A binder for this site has to bury a largely helical patch of aromatic and aliphatic side chains while accommodating the charged residues around it. The target is an HTH arsR-type domain-containing protein from Methanomicrobia, possibly a single domain of it, and the binder is an antibody Fv. Every structure and binding outcome here is computed rather than measured.

Target sequence: MPDAEKRTNAILRILEDQHPHSVSEIASRVNISEEKVELFLRFLAKYGFVTYDEDKKTATIRADSFSLKETSL

Starting design: VH: QVQLVQSGAEVKKPGSSVKVSCKASGYTDDDDIIHWVRQAPGQGLEWMGWIFPEFAFRQYNEKFKGRVTITADKSTSTAYMELSSLRSEDTAVYYCARGRGYLEYWGQGTTVTVSS VL: DIQMTQSPSSLSASVGDRVTITCKASQNINNKLAWYQQKPGKAPKSLISSASNLQSGVPSRFSGSGSGTDFTLTISSLQPEDFATYFCQQHLSPPPTFGQGTKVEIK

In silico complex, binder last:
Amino acid sequence: MPDAEKRTNAILRILEDQHPHSVSEIASRVNISEEKVELFLRFLAKYGFVTYDEDKKTATIRADSFSLKETSL
Amino acid sequence: QVQLVQSGAEVKKPGSSVKVSCKASGYTDDDDIIHWVRQAPGQGLEWMGWIFPEFAFRQYNEKFKGRVTITADKSTSTAYMELSSLRSEDTAVYYCARGRGYLEYWGQGTTVTVSS
Amino acid sequence: DIQMTQSPSSLSASVGDRVTITCKASQNINNKLAWYQQKPGKAPKSLISSASNLQSGVPSRFSGSGSGTDFTLTISSLQPEDFATYFCQQHLSPPPTFGQGTKVEIK
């Protein structure tokens, strides 16, 4: 539980710069599988927190996603 | 096929807390999202919050002003919703539901009655 | 928050009638609209997702249509087991929000 929350916060911090970040980059930086990173990014994309590019396997935080910074982690 | 089984009915006094459990039977996987929804007598459905257990990612309806806490224990396939500082307006049936966007599977509901 | 408004709030119908319930979203939700059926004392049951996608085990007399802001649930020939309250729900963006419900009663 603390480790999962720590990893989630690390992923969100990577996305905060509003540049595209790849599944492979995030997985390496956070030290979890690409499968789990993609699962989380697809969830975030489904609910409009990020834009996910299927071809490039990259995610970018949406500019209007300020509510993501206010979620209880 | 998934079944969600919730803890039993509760009668509570104003100012106290309630913690409702929701145990999944059957297969669950890493992309499961657990929602909590309540329904006051004669009223509609009100979303309380969710948890994405794999990432401990939570989001709550602001209406509850920090009174709600949603947790999950993956080892027992059980989610929990705790509502504190109970008021008479919190008298409702509390449902857990599971889905990836819409609420595909629902628990049977837990009646919480808040009265003096 | 995206507000969901159902019409009518209630209706009376006979077995065999065609029943139509509408749901309007306060902003574009694409096709991300679900319908639920709730009988007294029971949890809601998922009927339709993504505006028109019928859930497994739901009778084919139920159908959904619409996109954007205007959505419809249709029961082509009402059966005795269909007397219930129906809710729409947008699942495009958090928080998920519900219509106020439409009660379908026996005439």
């Amino acid at each position: 539980m603390p480790d999962a929350e720590k990893r989630t916060n690390a992923i969100l911090r990577i996305l905060e710069d509003q540049h595209p970040h790849s599944v492979s980059e995030i997985a390496s930086r956070v030290n979890i599988s690409e499968e789990k990173v993609e699962l989380f990014l697809r969830f975030l994309a489904k609910y409009g927190f990020v834009t996910y590019d299927e071809d490039k396997k990259t995610a970018t935080i949406r500019a209007d996603s300020f509510s993501l910074k206010e979620t209880s982690l | 096929q998934v079944q969600l089984v919730q803890s039993g009915a509760e009668v509570k006094k104003p100012g106290s807390s309630v913690k409702v459990s929701c145990k999944a039977s059957g297969y669950t996987d890493d992309d499961d999202i657990i929602h909590w929804v309540r329904q006051a007598p004669g009223q509609g459905l009100e979303w309380m919050g969710w948890i994405f257990p794999e990432f401990a990612f939570r989001q709550y309806n602001e209406k509850f002003k920090g009174r709600v806490t949603i947790t999950a224990d993956k080892s027992t396939s059980t989610a929990y919703m705790e509502l504190s500082s109970l008021r008479s307006e919190d008298t409702a049936v509390y449902y857990c539901a599971r889905g990836r966007g819409y609420l595909e599977y629902w628990g049977q509901g837990t009646t919480v009655t808040v009265s003096s | 928050d995206i507000q969901m408004t159902q019409s009518p709030s209630s209706l009376s119908a006979s077995v065999g009638d065609r029943v139509t319930i509408t749901c309007k979203a306060s902003q574009n939700i694409n096709n991300k609209l679900a319908w639920y059926q709730q009988k007294p004392g029971k949890a809601p049951k998922s009927l339709i997702s993504s505006a028109s996608n019928l859930q497994s085990g739901v009778p084919s007399r139920f159908s959904g249509s619409g996109s954007g802001t205007d959505f419809t649930l249709t029961i082509s020939s009402l059966q005795p087991e269909d007397f219930a309250t129906y809710f729409c729900q947008q699942h495009l963006s958090p928080p998920p929000t519900f219509g106020q419900g439409t009660k379908v009663e026996i005439k």

Numbering runs sequentially along each chain, not by an antibody scheme. Each round edits the best design so far and is compared with it.

## Round 1: heavy-chain 33

For binding to the target, I to L at heavy-chain position 33, in CDR-H1, is predicted to be beneficial. Both side chains lie against target F43 and Y47. Moving the branch away from the backbone may fit these rings better, though the unchanged contacts cannot confirm it. L33 is carried forward.

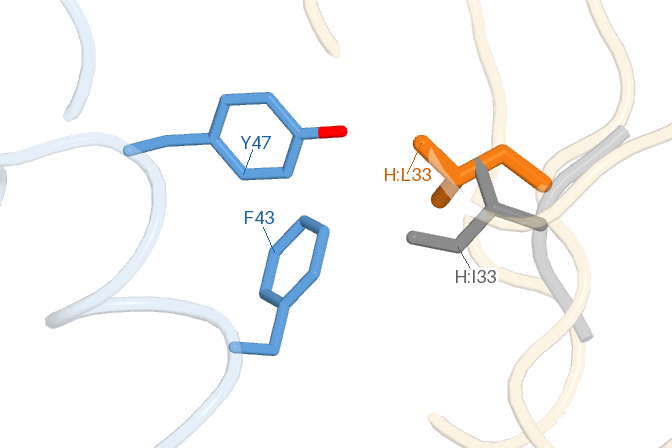
Heavy-chain I to L at position 33 beside target F43 and Y47, with the old side chain gray, the new one orange and target residues blue. In every panel, a dashed line is a polar contact in that particular model; the text counts only contacts that most of the models share.

## Round 2: heavy-chain 29, 33, 34 and 57

Given heavy-chain D to P at position 29, L to P at 33 and I to T at 34 in CDR-H1, plus F to W at 57 in CDR-H2, predicted binding drops sharply. The variant cannot be placed reliably. Heavy-chain D29 and I34 have no lasting target contact, but L33 does, and F57 nestles among target F40, F43, L44, F49, L68 and T71. Prolines could distort CDR-H1, or tryptophan could crowd that pocket.

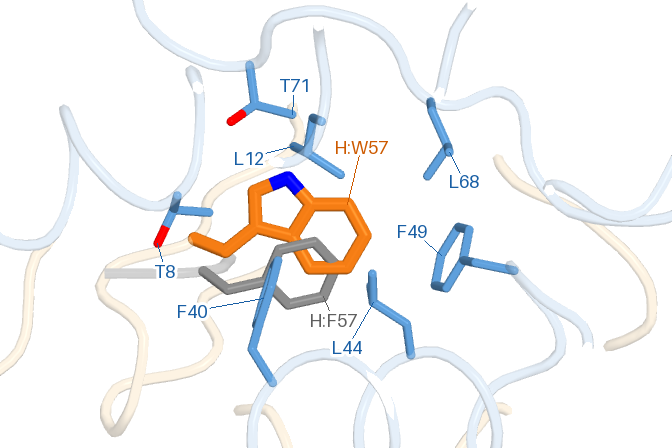
Heavy-chain F to W at position 57, with target F40, L44, F49 and L68.

## Round 3: heavy-chain 57 and 101

With heavy-chain F to Q at position 57 and G to K at 101, in CDR-H3, the modelled interaction suffers badly. No dependable binding geometry emerges. Glutamine would put an amide in the nonpolar pocket, while lysine adds bulk and positive charge where glycine grazes target K46 and Y47. Either could be responsible.

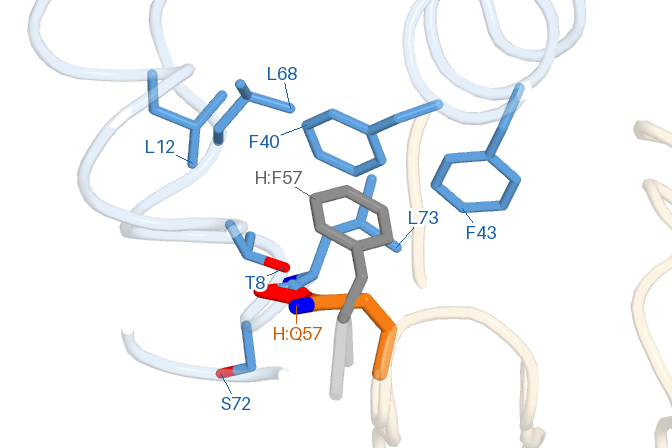
Heavy-chain F to Q at position 57, with target L12, F40, F43 and L68.

## Round 4: heavy-chain 57

The edit is heavy-chain F to I at position 57, alone, and predicted binding worsens greatly. The model no longer settles on a complex. Isoleucine is nonpolar too, so the pocket appears to need phenylalanine's reach and flat shape as well as its hydrophobicity.

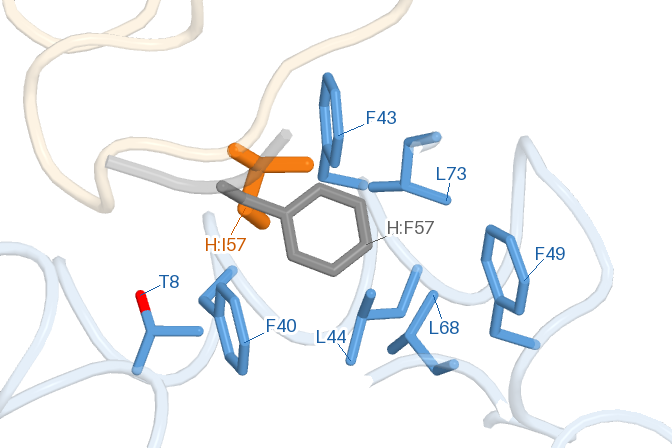
Heavy-chain F to I at position 57, with target F40, F43, L44 and F49.

## Round 5: heavy-chain 57 and light-chain 93

Heavy-chain F to V at position 57, with light-chain S to Y at 93 in CDR-L3, is predicted to be severely detrimental. The binder's placement becomes uncertain. Valine would probably fill even less of the pocket than isoleucine, though tyrosine could also intrude where serine only brushes target Y47.

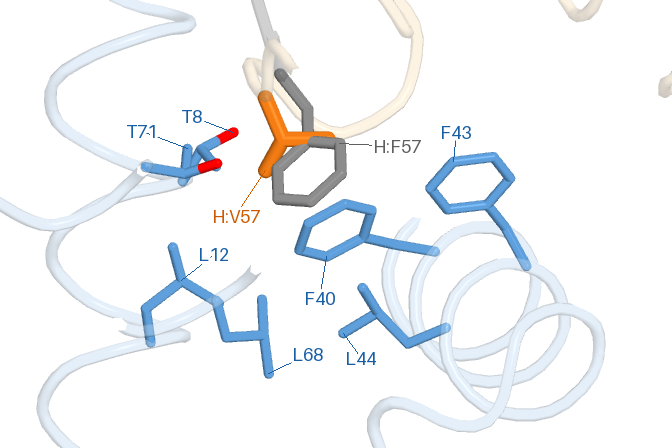
Heavy-chain F to V at position 57, laid onto the earlier design's pose, with target F40, F43 and L44.

## Round 6: heavy-chain 31

Given D to L at heavy-chain position 31, in CDR-H1, computed binding drops. Leucine meets target L39 as aspartate does, and looks the more natural partner. However, heavy-chain F55 loses its own contact with L39, so in this setting the edit may disturb a neighbour without adding anything.

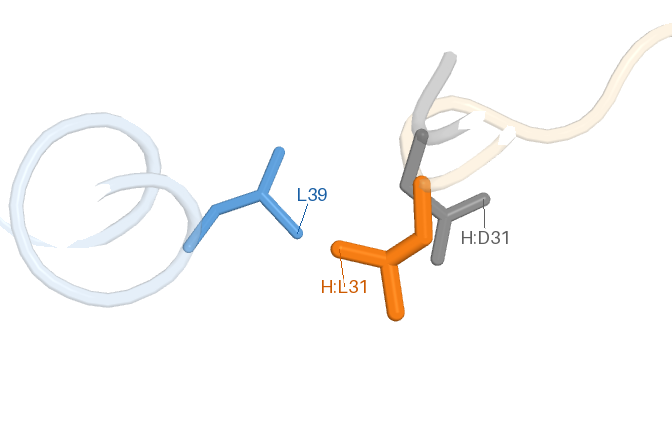
Heavy-chain D to L at position 31, with target L39.

## Round 7: heavy-chain 57

With F to H at heavy-chain position 57, the predicted interaction suffers heavily. No trustworthy pose remains. Histidine keeps a flat ring, but a smaller, polar one that is presumably costly to bury among the target's phenylalanines and leucines.

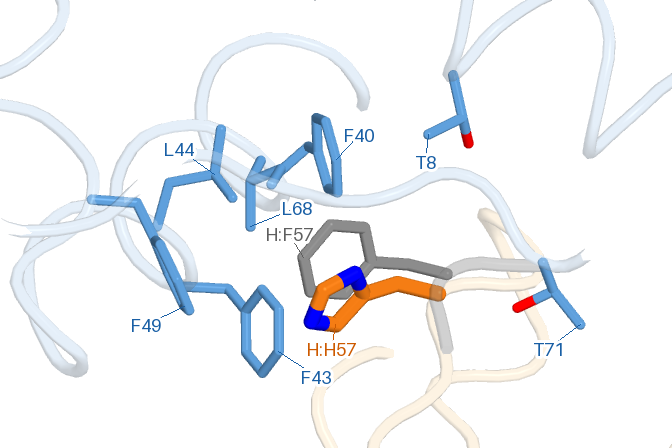
Heavy-chain F to H at position 57, with target F40, F43, L44 and F49.

## Round 8: heavy-chain 57 and light-chain 94

The edits are heavy-chain F to K at position 57 and light-chain P to A at 94, in CDR-L3, and modelled binding worsens greatly. The complex is left undefined. Lysine would bring charge into the nonpolar pocket, and alanine removes the proline ring resting on target Y47. Their effects cannot be separated.

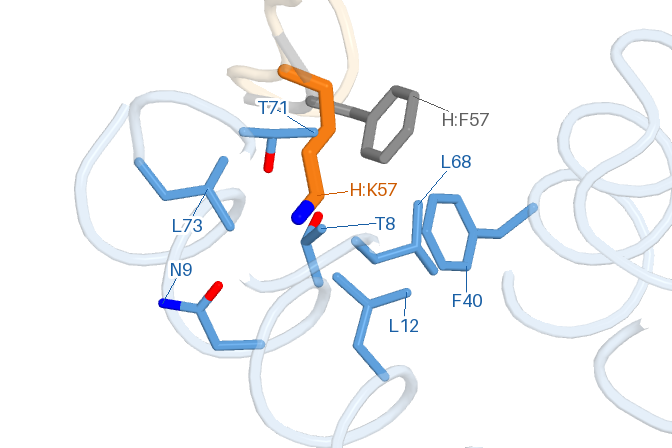
Heavy-chain F to K at position 57, with target T8, L12, F40 and L68.

## Round 9: heavy-chain 58, 59, 100 and 101

Heavy-chain R to Y at position 58 and Q to R at 59 in CDR-H2, with R to W at 100 and G to E at 101 in CDR-H3, are together predicted to be detrimental.

Heavy-chain Y58 gives up the salt bridge to target E5, instead touching T71 and hydrogen-bonding to the S72 backbone. Heavy-chain R59 still meets target T71 but loses the hydrogen bond to it and the F49 contact. Heavy-chain W100 trades backbone hydrogen bonds with target K46 and Y47 for contact with L39 and F43. New salt bridges join heavy-chain E101 to target K46 and heavy-chain E54 to target R7, but apparently do not repay the losses.

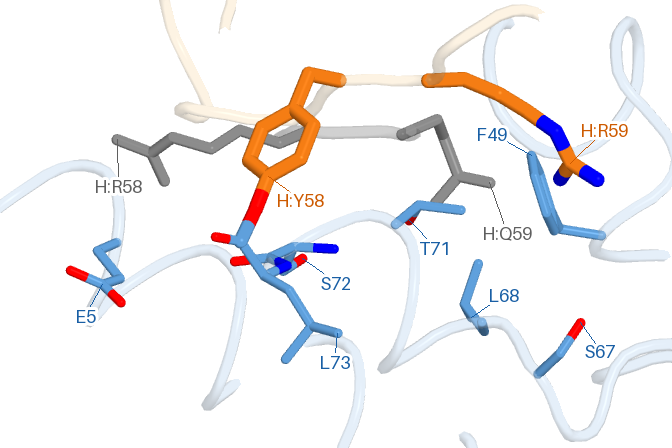
Heavy-chain R to Y at position 58 and Q to R at 59, with target E5, F49, T71 and S72.

## Round 10: heavy-chain 55, 100, 101 and light-chain 92

Given heavy-chain F to L at position 55 in CDR-H2, R to L at 100 and G to A at 101, plus light-chain L to Y at 92 in CDR-L3, predicted binding drops steeply. The docking becomes unreliable. The lost heavy-chain F55 ring covers target T8, K36, L39 and F40, and the other edits all border target K46 and Y47, so either region could be the cause.

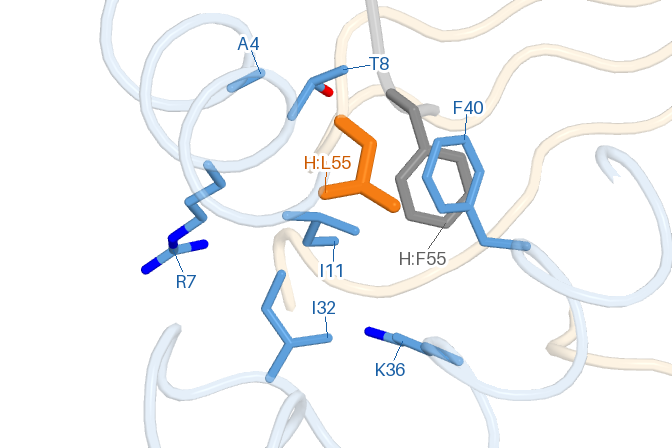
Heavy-chain F to L at position 55, with target T8, K36 and F40.

## Round 11: heavy-chain 56 and 100

With heavy-chain A to Y at position 56, in CDR-H2, and R to N at 100, the modelled interaction benefits. Alanine reaches only target E5, whereas tyrosine also covers P2 and A4. Asparagine replaces arginine's backbone hydrogen bonds to target K46 and Y47 with a hydrogen bond to K46, and removes a positive charge near that lysine.

Heavy-chain G101 gains a backbone hydrogen bond to target Y47 and heavy-chain F57 gains contact with target T8, while heavy-chain F52 loses target F40. Either edit could supply the gain, and both are carried forward.

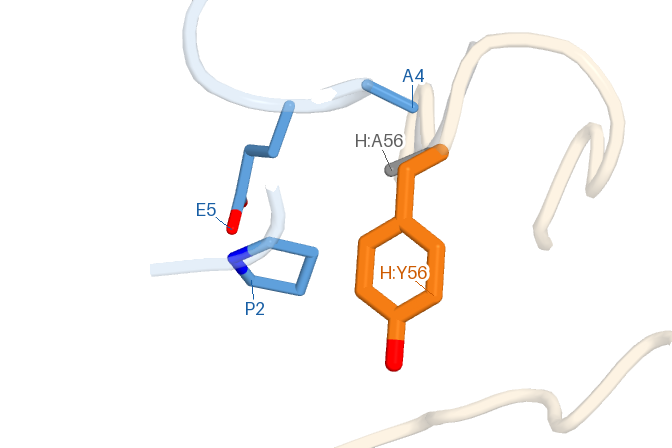
Heavy-chain A to Y at position 56, with target P2, A4 and E5.

## Round 12: heavy-chain 31, 52, 54 and light-chain 92

The edits are heavy-chain D to L at position 31, F to W at 52 and E to Q at 54, the last two in CDR-H2, plus light-chain L to V at 92, and predicted binding improves.

Heavy-chain W52 spans target L39, F40 and F43, where phenylalanine touches only F43. Heavy-chain L31 meets target L39, this time without heavy-chain F55 losing it. Heavy-chain Q54 surrenders the salt bridge to target K36, and light-chain V92 stays peripheral. Heavy-chain W50 adds target F43 and heavy-chain N100 hydrogen-bonds to target Y47, while heavy-chain L33 loses Y47. Broader nonpolar coverage plausibly outweighs the lost charge pair, but no edit is isolated. All four are carried forward.

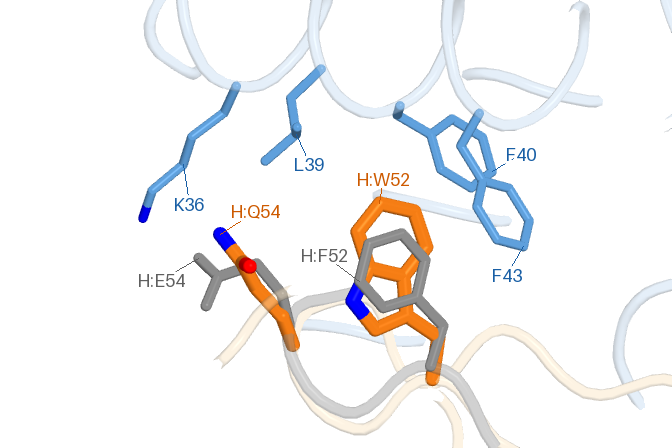
Heavy-chain F to W at position 52 and E to Q at 54, with target K36, L39, F40 and F43.

## Round 13: light-chain 93

For binding to the target, S to R at light-chain position 93 is predicted to be about neutral. Both residues merely skim target Y47, suggesting that arginine stays mostly in solvent. Heavy-chain W50 and F57 pick up target F49 and L12, respectively, without evident benefit. Serine stays.

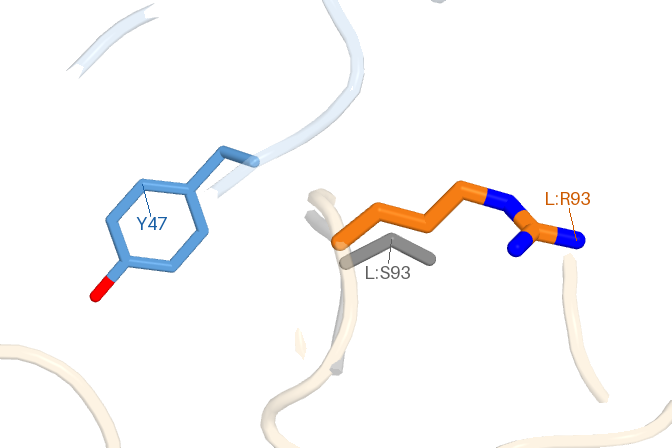
Light-chain S to R at position 93, with target Y47.

## Round 14: heavy-chain 55, 56, 57 and 101

Given heavy-chain F to Y at position 55, Y to F at 56, F to M at 57 and G to A at 101, computed binding drops sharply. No convincing complex forms. Flexible methionine may be a poor substitute for the pocket's ring. But the edits also add a hydroxyl near target L39 and F40, remove one near A4 and E5, and enlarge the glycine that hydrogen-bonds to target Y47.

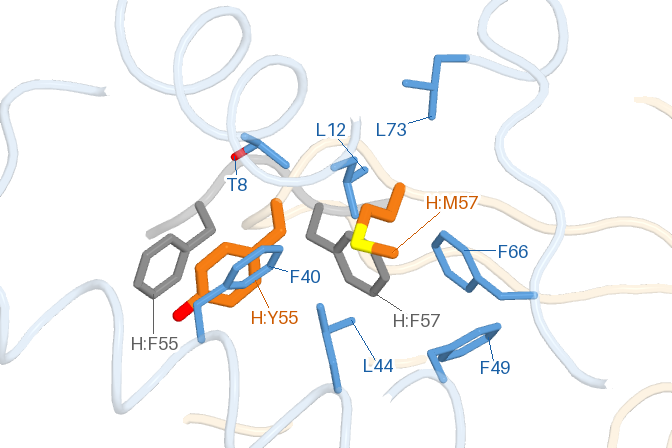
Heavy-chain F to M at position 57 and F to Y at 55, with target T8, F40, L44 and F49.

## Round 15: heavy-chain 31, 54, 56 and 57

With heavy-chain L to D at position 31, Q to E at 54, Y to A at 56 and F to L at 57, the predicted interaction suffers greatly. The first three restore starting residues: D31 only grazes target L39, E54 regains the salt bridge to K36, and A56 still meets A4 and E5. Heavy-chain L57 retains only target F43, and heavy-chain W50 and N100 lose their hold on target Y47. An underfilled pocket is a likely contributor.

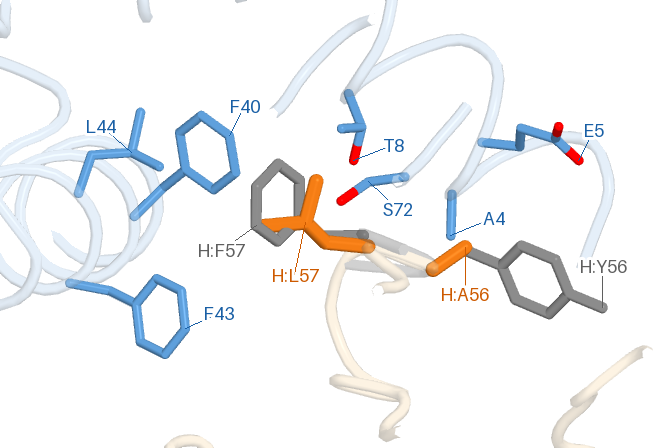
Heavy-chain F to L at position 57 and Y to A at 56, with target A4, E5, F40 and F43.

## Round 16: heavy-chain 58 and light-chain 32

The edits are heavy-chain R to I at position 58 and light-chain K to R at 32, in CDR-L1, and modelled binding worsens. Isoleucine can reproduce neither arginine's salt bridge to target E5 nor its hydrogen bond to the L73 backbone. Heavy-chain N100 also loses hydrogen bonds to target K46 and Y47. Neither light-chain residue has steady target contact, making position 58 the likelier cause.

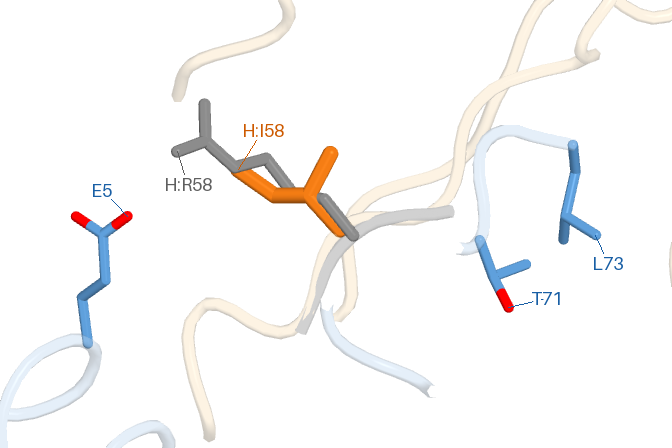
Heavy-chain R to I at position 58, with target E5, T71 and L73.

## Round 17: heavy-chain 31, 52, 59 and light-chain 94

Heavy-chain L to F at position 31, W to Y at 52 and Q to E at 59, with light-chain P to I at 94, are predicted to be strongly detrimental. Heavy-chain F31 leaves target L39, Y52 keeps only target F43, and E59 nearly loses target F49. Light-chain I94 just brushes target Y47, where proline lies against both Y47 and F49. The loss may be cumulative, as nonpolar contact thins at every edited site.

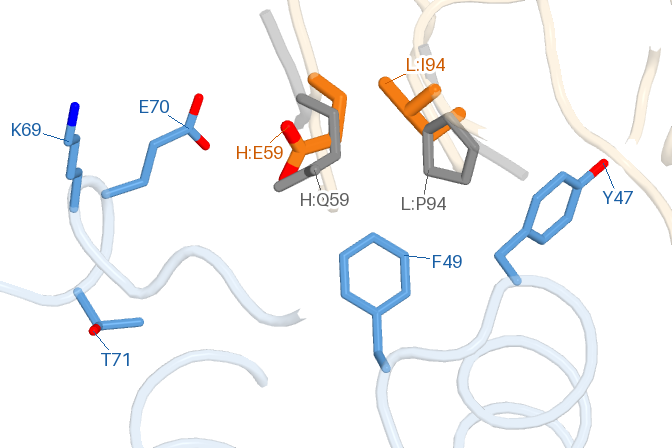
Heavy-chain Q to E at position 59 and light-chain P to I at 94, with target Y47, F49 and T71.

## Round 18: heavy-chain 57

Given F to Y at heavy-chain position 57, predicted binding drops. The ring keeps target T8, F40 and F43 and gains L12, but loses L44, F49 and T71. The added hydroxyl probably shifts it within the pocket, although the cost is smaller than with isoleucine or histidine.

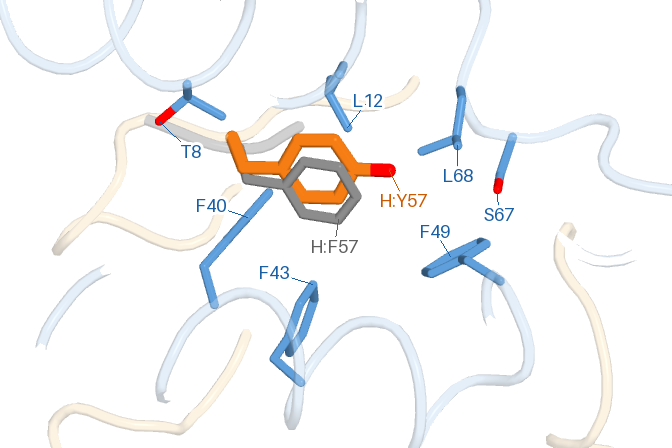
Heavy-chain F to Y at position 57, with target T8, L12, F40 and F43.

## What the predictions favor

The best design overall comes from round 12 and includes the edits of rounds 1 and 11. It is predicted to bind far better than the start, with a confidently modelled interface.

Final design: VH: QVQLVQSGAEVKKPGSSVKVSCKASGYTDDLDLIHWVRQAPGQGLEWMGWIWPQFYFRQYNEKFKGRVTITADKSTSTAYMELSSLRSEDTAVYYCARGNGYLEYWGQGTTVTVSS VL: DIQMTQSPSSLSASVGDRVTITCKASQNINNKLAWYQQKPGKAPKSLISSASNLQSGVPSRFSGSGSGTDFTLTISSLQPEDFATYFCQQHVSPPPTFGQGTKVEIK

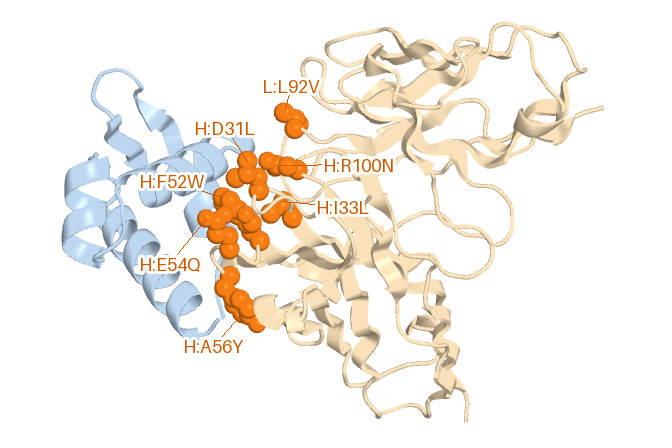
The whole final complex, with the target pale blue, the binder pale orange and side chains that differ from the start as orange spheres.

Above all, the predictions favor phenylalanine at heavy-chain 57, seated among target T8, F40, F43, L44, F49 and T71. Every variant replacing it fares worse, including the isolated edits to isoleucine, histidine and tyrosine.

Around it, they favor broad nonpolar coverage of target L39, F40, F43, Y47 and F49 by heavy-chain L33, W50, W52 and F55 and light-chain P94. Heavy-chain L31 is favored only alongside its companion edits. At the rim, the preferred arrangement has heavy-chain Y56 over target A4 and E5, heavy-chain R58 paired with E5, and compact heavy-chain N100 and G101 hydrogen-bonding to target K46 and Y47. Most of these preferences rest on combined edits and are less certain.

Light-chain 93 tolerates arginine, and the salt bridge to target K36 appears dispensable. The predictions argue against shrinking, enlarging or adding polarity to the ring at heavy-chain 57, removing the arginine at 58, or trading close nonpolar contact for salt bridges at the edge.